# Antibody variants against the regulatory protein ArsR

Target, ArsR: MEQVNAILALAALAQSTRLETFRLLVRHEPDGLPAGDIARALAVPHNTMSTHLNILARAGLVSSERRSRLIVYRADVSRLRDLTLFLVQDCCGGNADLCAPLVEALNPCRSSEKVAP

Starting antibody Fv, numbered sequentially along each chain: VH: EVQLVQSGAEVKKPGASVKVSCKASGYTFNLHYMHWVRQAPGQGLEWIGGIRPEYGNAKYRRKFQGRVTMTADTSTSTVYMELSSLRSEDTAVYYCTRLASGFIGDFLDYWGQGTLVTVSS VL: DVQVTQSPSSLSASVGDRVTITCRSSQSISYYYGRVDLSWYLHKPGKAPQLLIYGVSNRASGVPDRFSGSGSGTDFTLTISSLQPEDFATYYCLQDDLGTLTFGQGTKVEIK

Here is the predicted structure of the unmutated complex.
Amino acid sequence: MEQVNAILALAALAQSTRLETFRLLVRHEPDGLPAGDIARALAVPHNTMSTHLNILARAGLVSSERRSRLIVYRADVSRLRDLTLFLVQDCCGGNADLCAPLVEALNPCRSSEKVAP
Amino acid sequence: EVQLVQSGAEVKKPGASVKVSCKASGYTFNLHYMHWVRQAPGQGLEWIGGIRPEYGNAKYRRKFQGRVTMTADTSTSTVYMELSSLRSEDTAVYYCTRLASGFIGDFLDYWGQGTLVTVSS
Amino acid sequence: DVQVTQSPSSLSASVGDRVTITCRSSQSISYYYGRVDLSWYLHKPGKAPQLLIYGVSNRASGVPDRFSGSGSGTDFTLTISSLQPEDFATYYCLQDDLGTLTFGQGTKVEIK
Repeated sequence: MEQVNAILALAALAQSTRLETFRLLVRHEPDGLPAGDIARALAVPHNTMSTHLNILARAGLVSSERRSRLIVYRADVSRLRDLTLFLVQDCCGGNADLCAPLVEALNPCRSSEKVAP
Repeated sequence: EVQLVQSGAEVKKPGASVKVSCKASGYTFNLHYMHWVRQAPGQGLEWIGGIRPEYGNAKYRRKFQGRVTMTADTSTSTVYMELSSLRSEDTAVYYCTRLASGFIGDFLDYWGQGTLVTVSS
Repeated sequence: DVQVTQSPSSLSASVGDRVTITCRSSQSISYYYGRVDLSWYLHKPGKAPQLLIYGVSNRASGVPDRFSGSGSGTDFTLTISSLQPEDFATYYCLQDDLGTLTFGQGTKVEIK
């Protein structure tokens, strides 16, 4: 992951509504949620929600798909993985106390590929 | 330390309205939903609704839709719940409570002391 | 709407007894990646409710290890391994379904 893309992803997540939206969509993999359902679930005005989803999409953190009359959003977990790897690789500059526990703490997390029903 | 301090007890007549306040301190007010839960005498806990203080948007349990209004004042870190067209069955202790966002599950981690609302003729 | 039913509605027990309370949801509440929005609360008259268990099985800060939670799908259990005098109270489960909260009807635990 290039640094410019990491900065874009971090900037997109640096807002409460966008952070909650991303986490909600991760919970709803692989099906995703329509924008209206996200807005209702998070108690966010629809126009504000659309703006936040657009920011997340431009950062590559969510993708959208038209299903009939609905636009369904999904979290891009691979972008999250790439961002996490970018951050972790920089902290491994010879400090085993910092890096090893951090990497080990991330191992309990399951990817969608490992938890698919 | 997180604190939720509610307004005092109220006595109302049927058909009146009541407005209960909940002043929050010790955390970033806009980052947490605030919910209202009541308990009538001899009854269980009942969710009334919740509000997102950042936007002022609220979601209500269907049976209260049309009678309840929740608002937030971010300048004073205070949430309000107004219940109109009061009936005797609205006699209850009303609690405000904060929704925490945890890694595993969402939960109500802090509660106000409760406000007794008595509706009597 | 999700309905949540607790069992039993009340029980009588002595100090030292093992107590088991069940909570059933009308819909499965498991999310992907094992996230479940189910929590347990203790409520005594004249006091605010107190969080005991969140995410099915995680004890809240300061909650004694005699309290444990388990379950999945639609069926969940709160267990008190050795009842203490301060544990006589009413217990509630709570389901959070996309911001809509539903309490079980409660289980009153009384001294025998």

Every structure and outcome here is a computed prediction, with no experimental confirmation.

## The heavy and light loops around target Glu20 and Arg27

In the starting design, the first incumbent, heavy Arg52 forms a salt bridge with target Glu20, hydrogen-bonds to target Thr17 and the Leu42 backbone, and rests against Ala43 and Val44. What does heavy Arg52Asp do to the interaction?

Result: It greatly loosens the predicted interaction, so the incumbent stays. No reliable pose emerges, but a likely cause is repulsion between the new carboxylate and target Glu20.

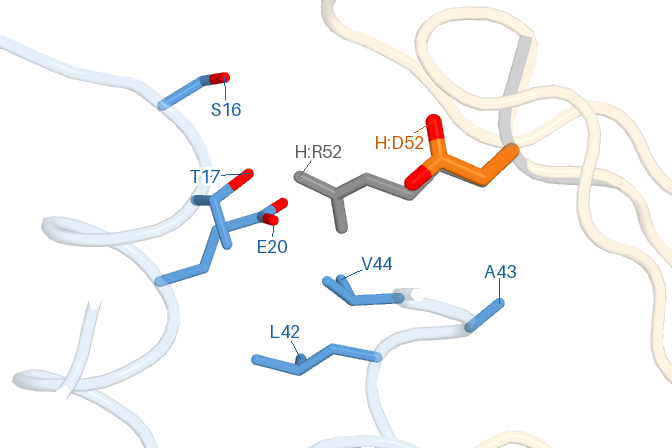
Heavy Arg52Asp laid onto the earlier pose near target Thr17, Glu20 and Leu42, with the old side chain gray, the new one orange and target residues blue. Throughout, dashed lines are the polar contacts of just the one model drawn; only those that persist from model to model count as bonds in the text.

Heavy Asp106 only grazes target Arg27, while light Arg35 lies against it, positive charge beside positive charge. Does heavy Asp106Tyr + light Arg35Trp strengthen, weaken or preserve binding?

Result: Strengthens, by this estimate, and the design becomes the incumbent. The pose shifts: light Trp35 leans on target Arg27, heavy Tyr106 brushes target Glu20 and Arg27, and heavy Tyr33 gains a hydrogen bond to that glutamate. Relief of charge repulsion may help, but this design cannot separate the swaps.

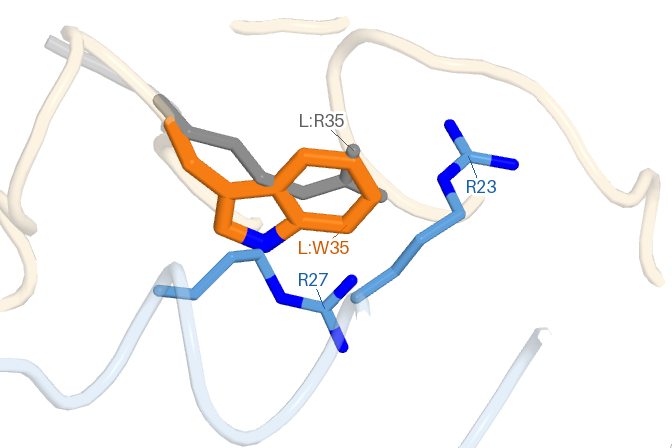
Light Arg35Trp beside target Arg23 and Arg27.

Light Asn58, in CDR-L2, has no lasting contact with the target. What is the call on light Asn58Arg: keep, cut or indifferent?

Result: Indifferent; predicted binding is flat, and the swap is not carried forward. Arginine finds no steady partner either, probably because this position lies outside the interface. Light Tyr32 loses contact with target Glu29 at no apparent cost.

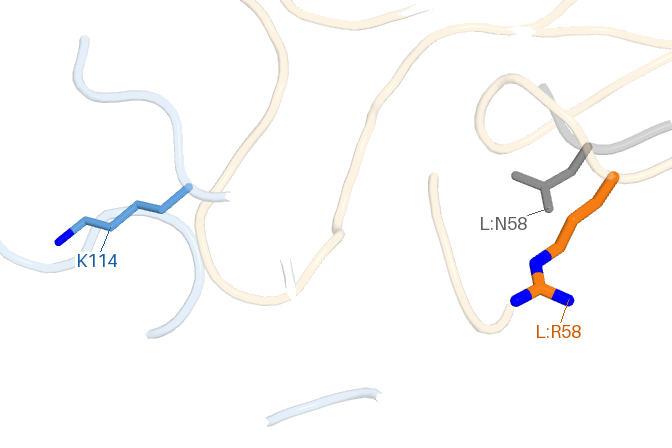
Light Asn58Arg with target Lys114.

## The target loops at Ala43 and Glu29

Heavy Asn57 sits against target Ala43 and Pro45, and heavy Ile104 just reaches target Val115. How does heavy Asn57Phe + heavy Ile104Val affect the interaction?

Result: Nothing notable happens; the modelled interaction holds and the incumbent stays. Heavy Phe57 covers the same target residues, while heavy Val104 makes no consistent contact. The ring seems to add little, though opposing effects of the swaps could cancel.

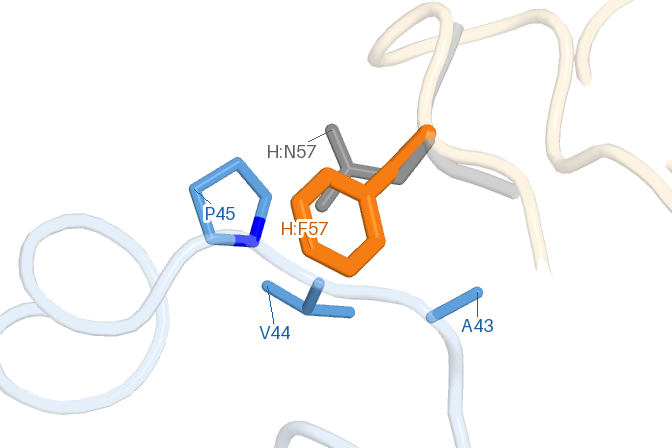
Heavy Asn57Phe beside target Ala43, Val44 and Pro45.

Heavy Tyr55, in CDR-H2, hydrogen-bonds to target Thr17 and His52 and nestles against target Val44, Pro45 and Thr48. Is heavy Tyr55Ala expected to strengthen, weaken or preserve binding?

Result: It weakens binding sharply, by this estimate, and is dropped. The antibody can no longer be placed with confidence. Alanine removes both the ring and the hydroxyl it positions, which probably costs the loop an anchor.

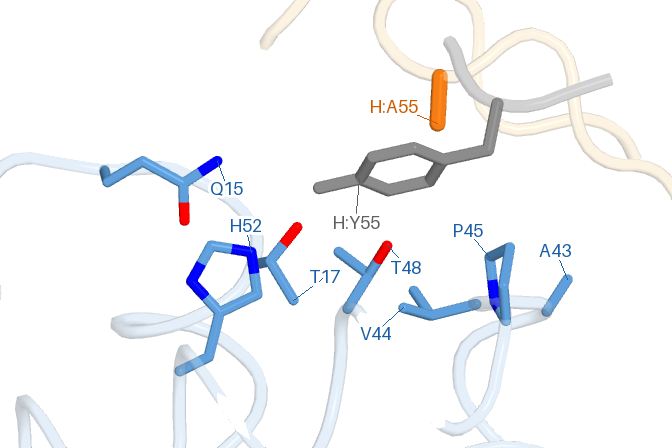
Heavy Tyr55Ala among target Thr17, Val44, Pro45, Thr48 and His52.

Light Tyr32, in CDR-L1, rests on target Glu29. Is light Tyr32Leu one to keep, cut or treat with indifference?

Result: Indifferent; computed binding is about level, and the incumbent retains tyrosine. Leucine meets target Glu29 too, suggesting that this contact needs neither an aromatic ring nor a hydroxyl.

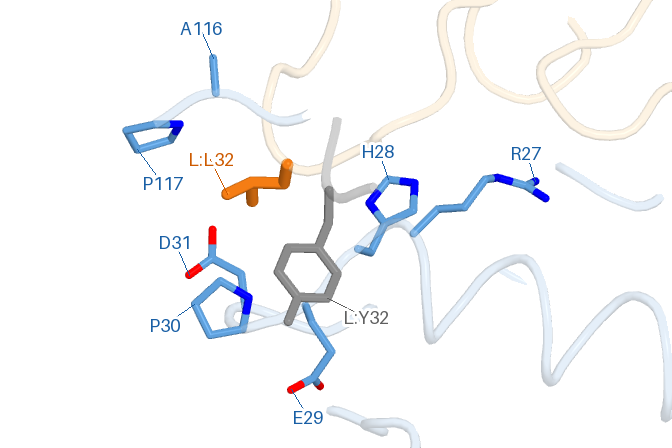
Light Tyr32Leu near target His28, Glu29 and Pro30.

## CDR-H1 and CDR-H2 beside target Ser16 and Leu42

Heavy Glu54 hydrogen-bonds to target Ser16, which lies in a helix. What does heavy Glu54Lys do to the interaction?

Result: It loosens the predicted interaction severely and is discarded. With no dependable pose, the reason is uncertain. Lysine reverses the charge and its side chain cannot accept a hydrogen bond, so it may be a poor partner for the serine.

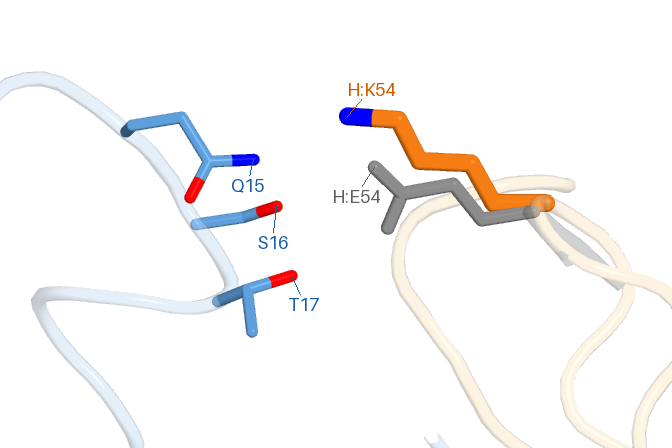
Heavy Glu54Lys laid onto the earlier pose beside target Gln15, Ser16 and Thr17.

Heavy Tyr33, in CDR-H1, lies against target Leu42 and hydrogen-bonds to its backbone and to target Glu20. Does heavy Tyr33Ile strengthen, weaken or preserve binding?

Result: Strengthens, by this prediction, making a new incumbent. Isoleucine fits against target Leu42 and Ala43, and heavy Asn57 gains a hydrogen bond to the latter's backbone. Heavy Arg52 loses its bond to target Thr17 and its contact with Val44. A compact hydrophobic side chain may seat this patch well enough to outweigh the lost polar contacts.

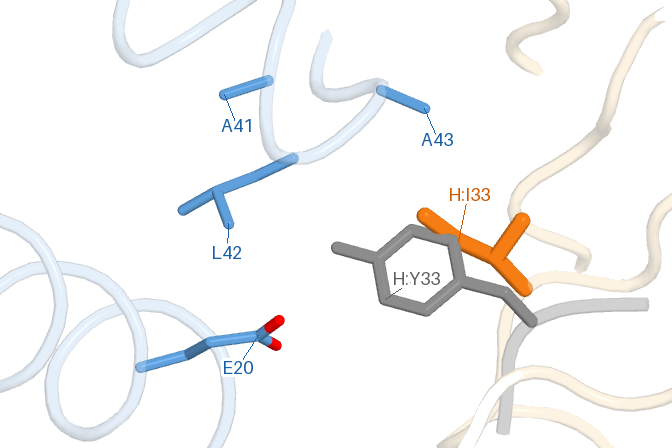
Heavy Tyr33Ile with target Glu20, Ala41, Leu42 and Ala43.

Heavy Arg52 still forms its salt bridge with target Glu20, bonds to the target Leu42 backbone and touches Ala43. What is the call on heavy Arg52Asn: keep, cut or indifferent?

Result: Keep; predicted binding improves, and this design takes over as incumbent. Asparagine retains the backbone bond and the Ala43 contact. Target Glu20 now takes a hydrogen bond from heavy Ser101 and packs against heavy Tyr106, while the light Asp97 backbone bonds to target Arg40. The salt bridge thus appears dispensable. A short, neutral amide may let neighbours reach the glutamate without the repulsion suspected for aspartate.

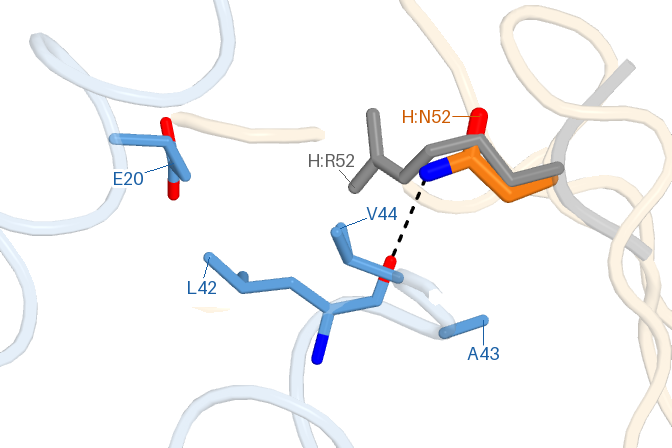
Heavy Arg52Asn near target Glu20, Leu42, Ala43 and Val44.

## CDR-H3 and CDR-L1 at target Arg27

Heavy Tyr106 now lies against target Glu20 and Arg27 and hydrogen-bonds to both, whereas light Tyr33 has no regular target partner. How does heavy Tyr106Asp + light Tyr33Ile affect the interaction?

Result: It loosens the modelled interaction, and neither swap is kept. Heavy Asp106 only skims target Arg27, and light Ile33 faintly touches target Val26 and Cys109. Losing the heavy-chain tyrosine is the likelier cause, though the pair alone cannot establish that.

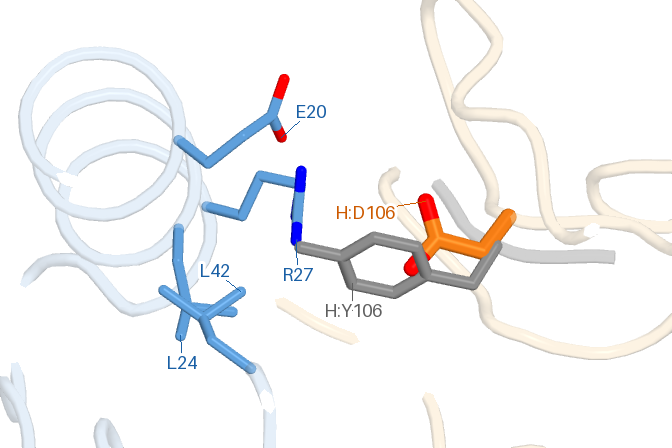
Heavy Tyr106Asp, from the paired swaps, with target Glu20, Leu24, Arg27 and Leu42.

The incumbent's heavy Tyr106 still spans target Glu20 and Arg27. Does heavy Tyr106Asp alone strengthen, weaken or preserve binding?

Result: Weakens, by a wide margin in this estimate, so tyrosine stays. Aspartate forms a salt bridge with target Arg27, but the pose moves and heavy Ser101 loses its bond to target Glu20. A large, neutral, polar side chain probably suits these opposite charges better than an acid that attracts one and repels the other. The contacts do not explain why the paired swaps suffer less.

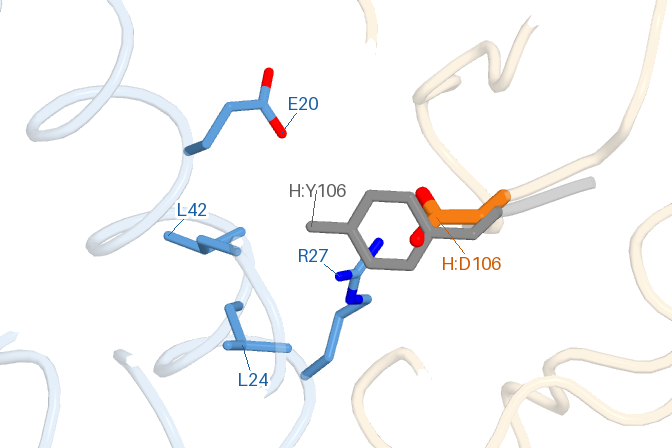
Heavy Tyr106Asp alone, with target Glu20, Leu24, Arg27 and Leu42.

Light Trp35 also leans on target Arg27. Is light Trp35Gly a case of keep, cut or indifferent?

Result: Indifferent; expected binding is flat, and the incumbent is unchanged. Glycine holds no stable contact, so the tryptophan ring seems to contribute little. The earlier paired gain more plausibly comes from heavy Tyr106, from removing light Arg35, or from both.

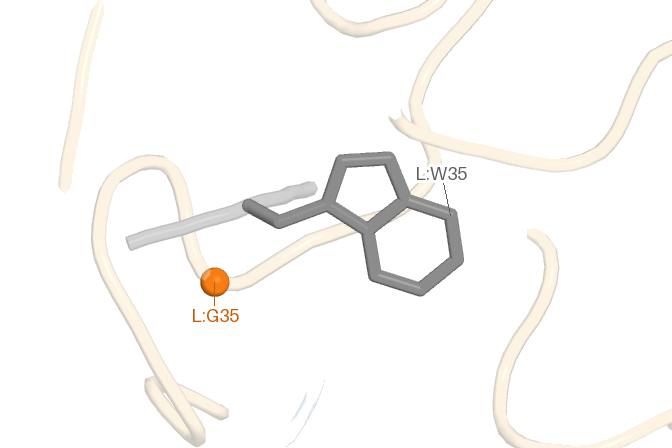
Light Trp35Gly, with the old binder laid onto the new pose and no target residue near enough to draw.

## CDR-L3 and CDR-H2 against the target helices

Light Tyr32 now just brushes target Glu29 and Pro30. Light Leu98 tucks against target Leu33, Asp37 and Ala41, its backbone hydrogen-bonding to target Arg40 and the Ala41 backbone. What does light Tyr32Leu + light Leu98Trp do to the interaction?

Result: It greatly loosens the predicted interaction, and the incumbent stands. Light Leu32 has no steady partner. Light Trp98 spreads over target His28, Leu33, Asp37, Arg40 and Ala41 but lacks the backbone bonds. Heavy Lys59 and Tyr106 lose their packing against target Ala43 and Arg27 respectively, and heavy Gly102 loses its backbone bond to target Arg23. Since light Tyr32Leu alone is neutral on an earlier incumbent, the bulky tryptophan is the likelier cause, perhaps wedging the surfaces apart.

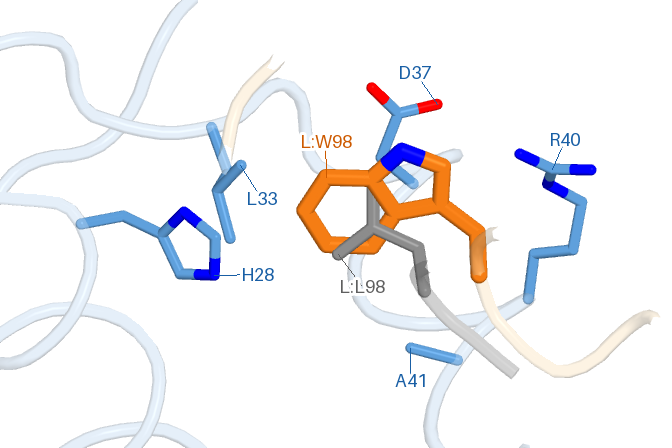
Light Leu98Trp among target His28, Leu33, Asp37, Arg40 and Ala41.

Heavy Tyr55 bonds to target Thr17 and His52, with its ring against target Val44, Pro45 and Thr48. Does heavy Tyr55Phe strengthen, weaken or preserve binding?

Result: Weakens drastically, by this estimate, and the swap is rejected. Phenylalanine keeps the packing but loses the hydrogen bonds, and heavy Ser101 no longer bonds to target Glu20. As only the hydroxyl is removed, that group appears central to the anchor.

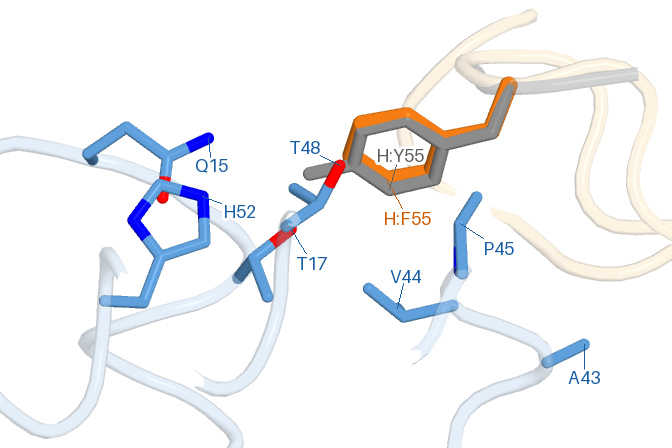
Heavy Tyr55Phe among target Thr17, Val44, Pro45, Thr48 and His52.

## The whole interface

The best design in the series carries heavy Tyr33Ile + heavy Arg52Asn + heavy Asp106Tyr + light Arg35Trp. It ranks far above the start, with a confidently predicted interface.

Its sequence: VH: EVQLVQSGAEVKKPGASVKVSCKASGYTFNLHIMHWVRQAPGQGLEWIGGINPEYGNAKYRRKFQGRVTMTADTSTSTVYMELSSLRSEDTAVYYCTRLASGFIGYFLDYWGQGTLVTVSS VL: DVQVTQSPSSLSASVGDRVTITCRSSQSISYYYGWVDLSWYLHKPGKAPQLLIYGVSNRASGVPDRFSGSGSGTDFTLTISSLQPEDFATYYCLQDDLGTLTFGQGTKVEIK

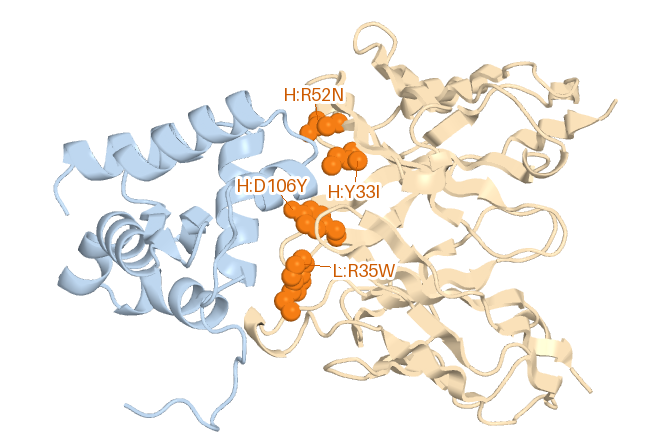
The whole final complex, with the target pale blue, the binder pale orange and side chains that differ from the start as orange spheres.

The predictions favor tyrosines at heavy 55, whose hydroxyl reaches target Thr17 and His52, and at heavy 106, spanning target Glu20 and Arg27. Beside target Leu42 and Ala43, they prefer a compact hydrophobe at heavy 33 and a neutral amide at heavy 52. They also favor retaining heavy Glu54 near target Ser16 and, less certainly, light Leu98, whose backbone bonds to target Arg40 and Ala41.

Light 32, 35 and 58 tolerate the single swaps tried. The predictions argue against an acid at heavy 52 or 106, lysine at heavy 54, loss of the hydroxyl at heavy 55 and, probably, extra bulk at light 98.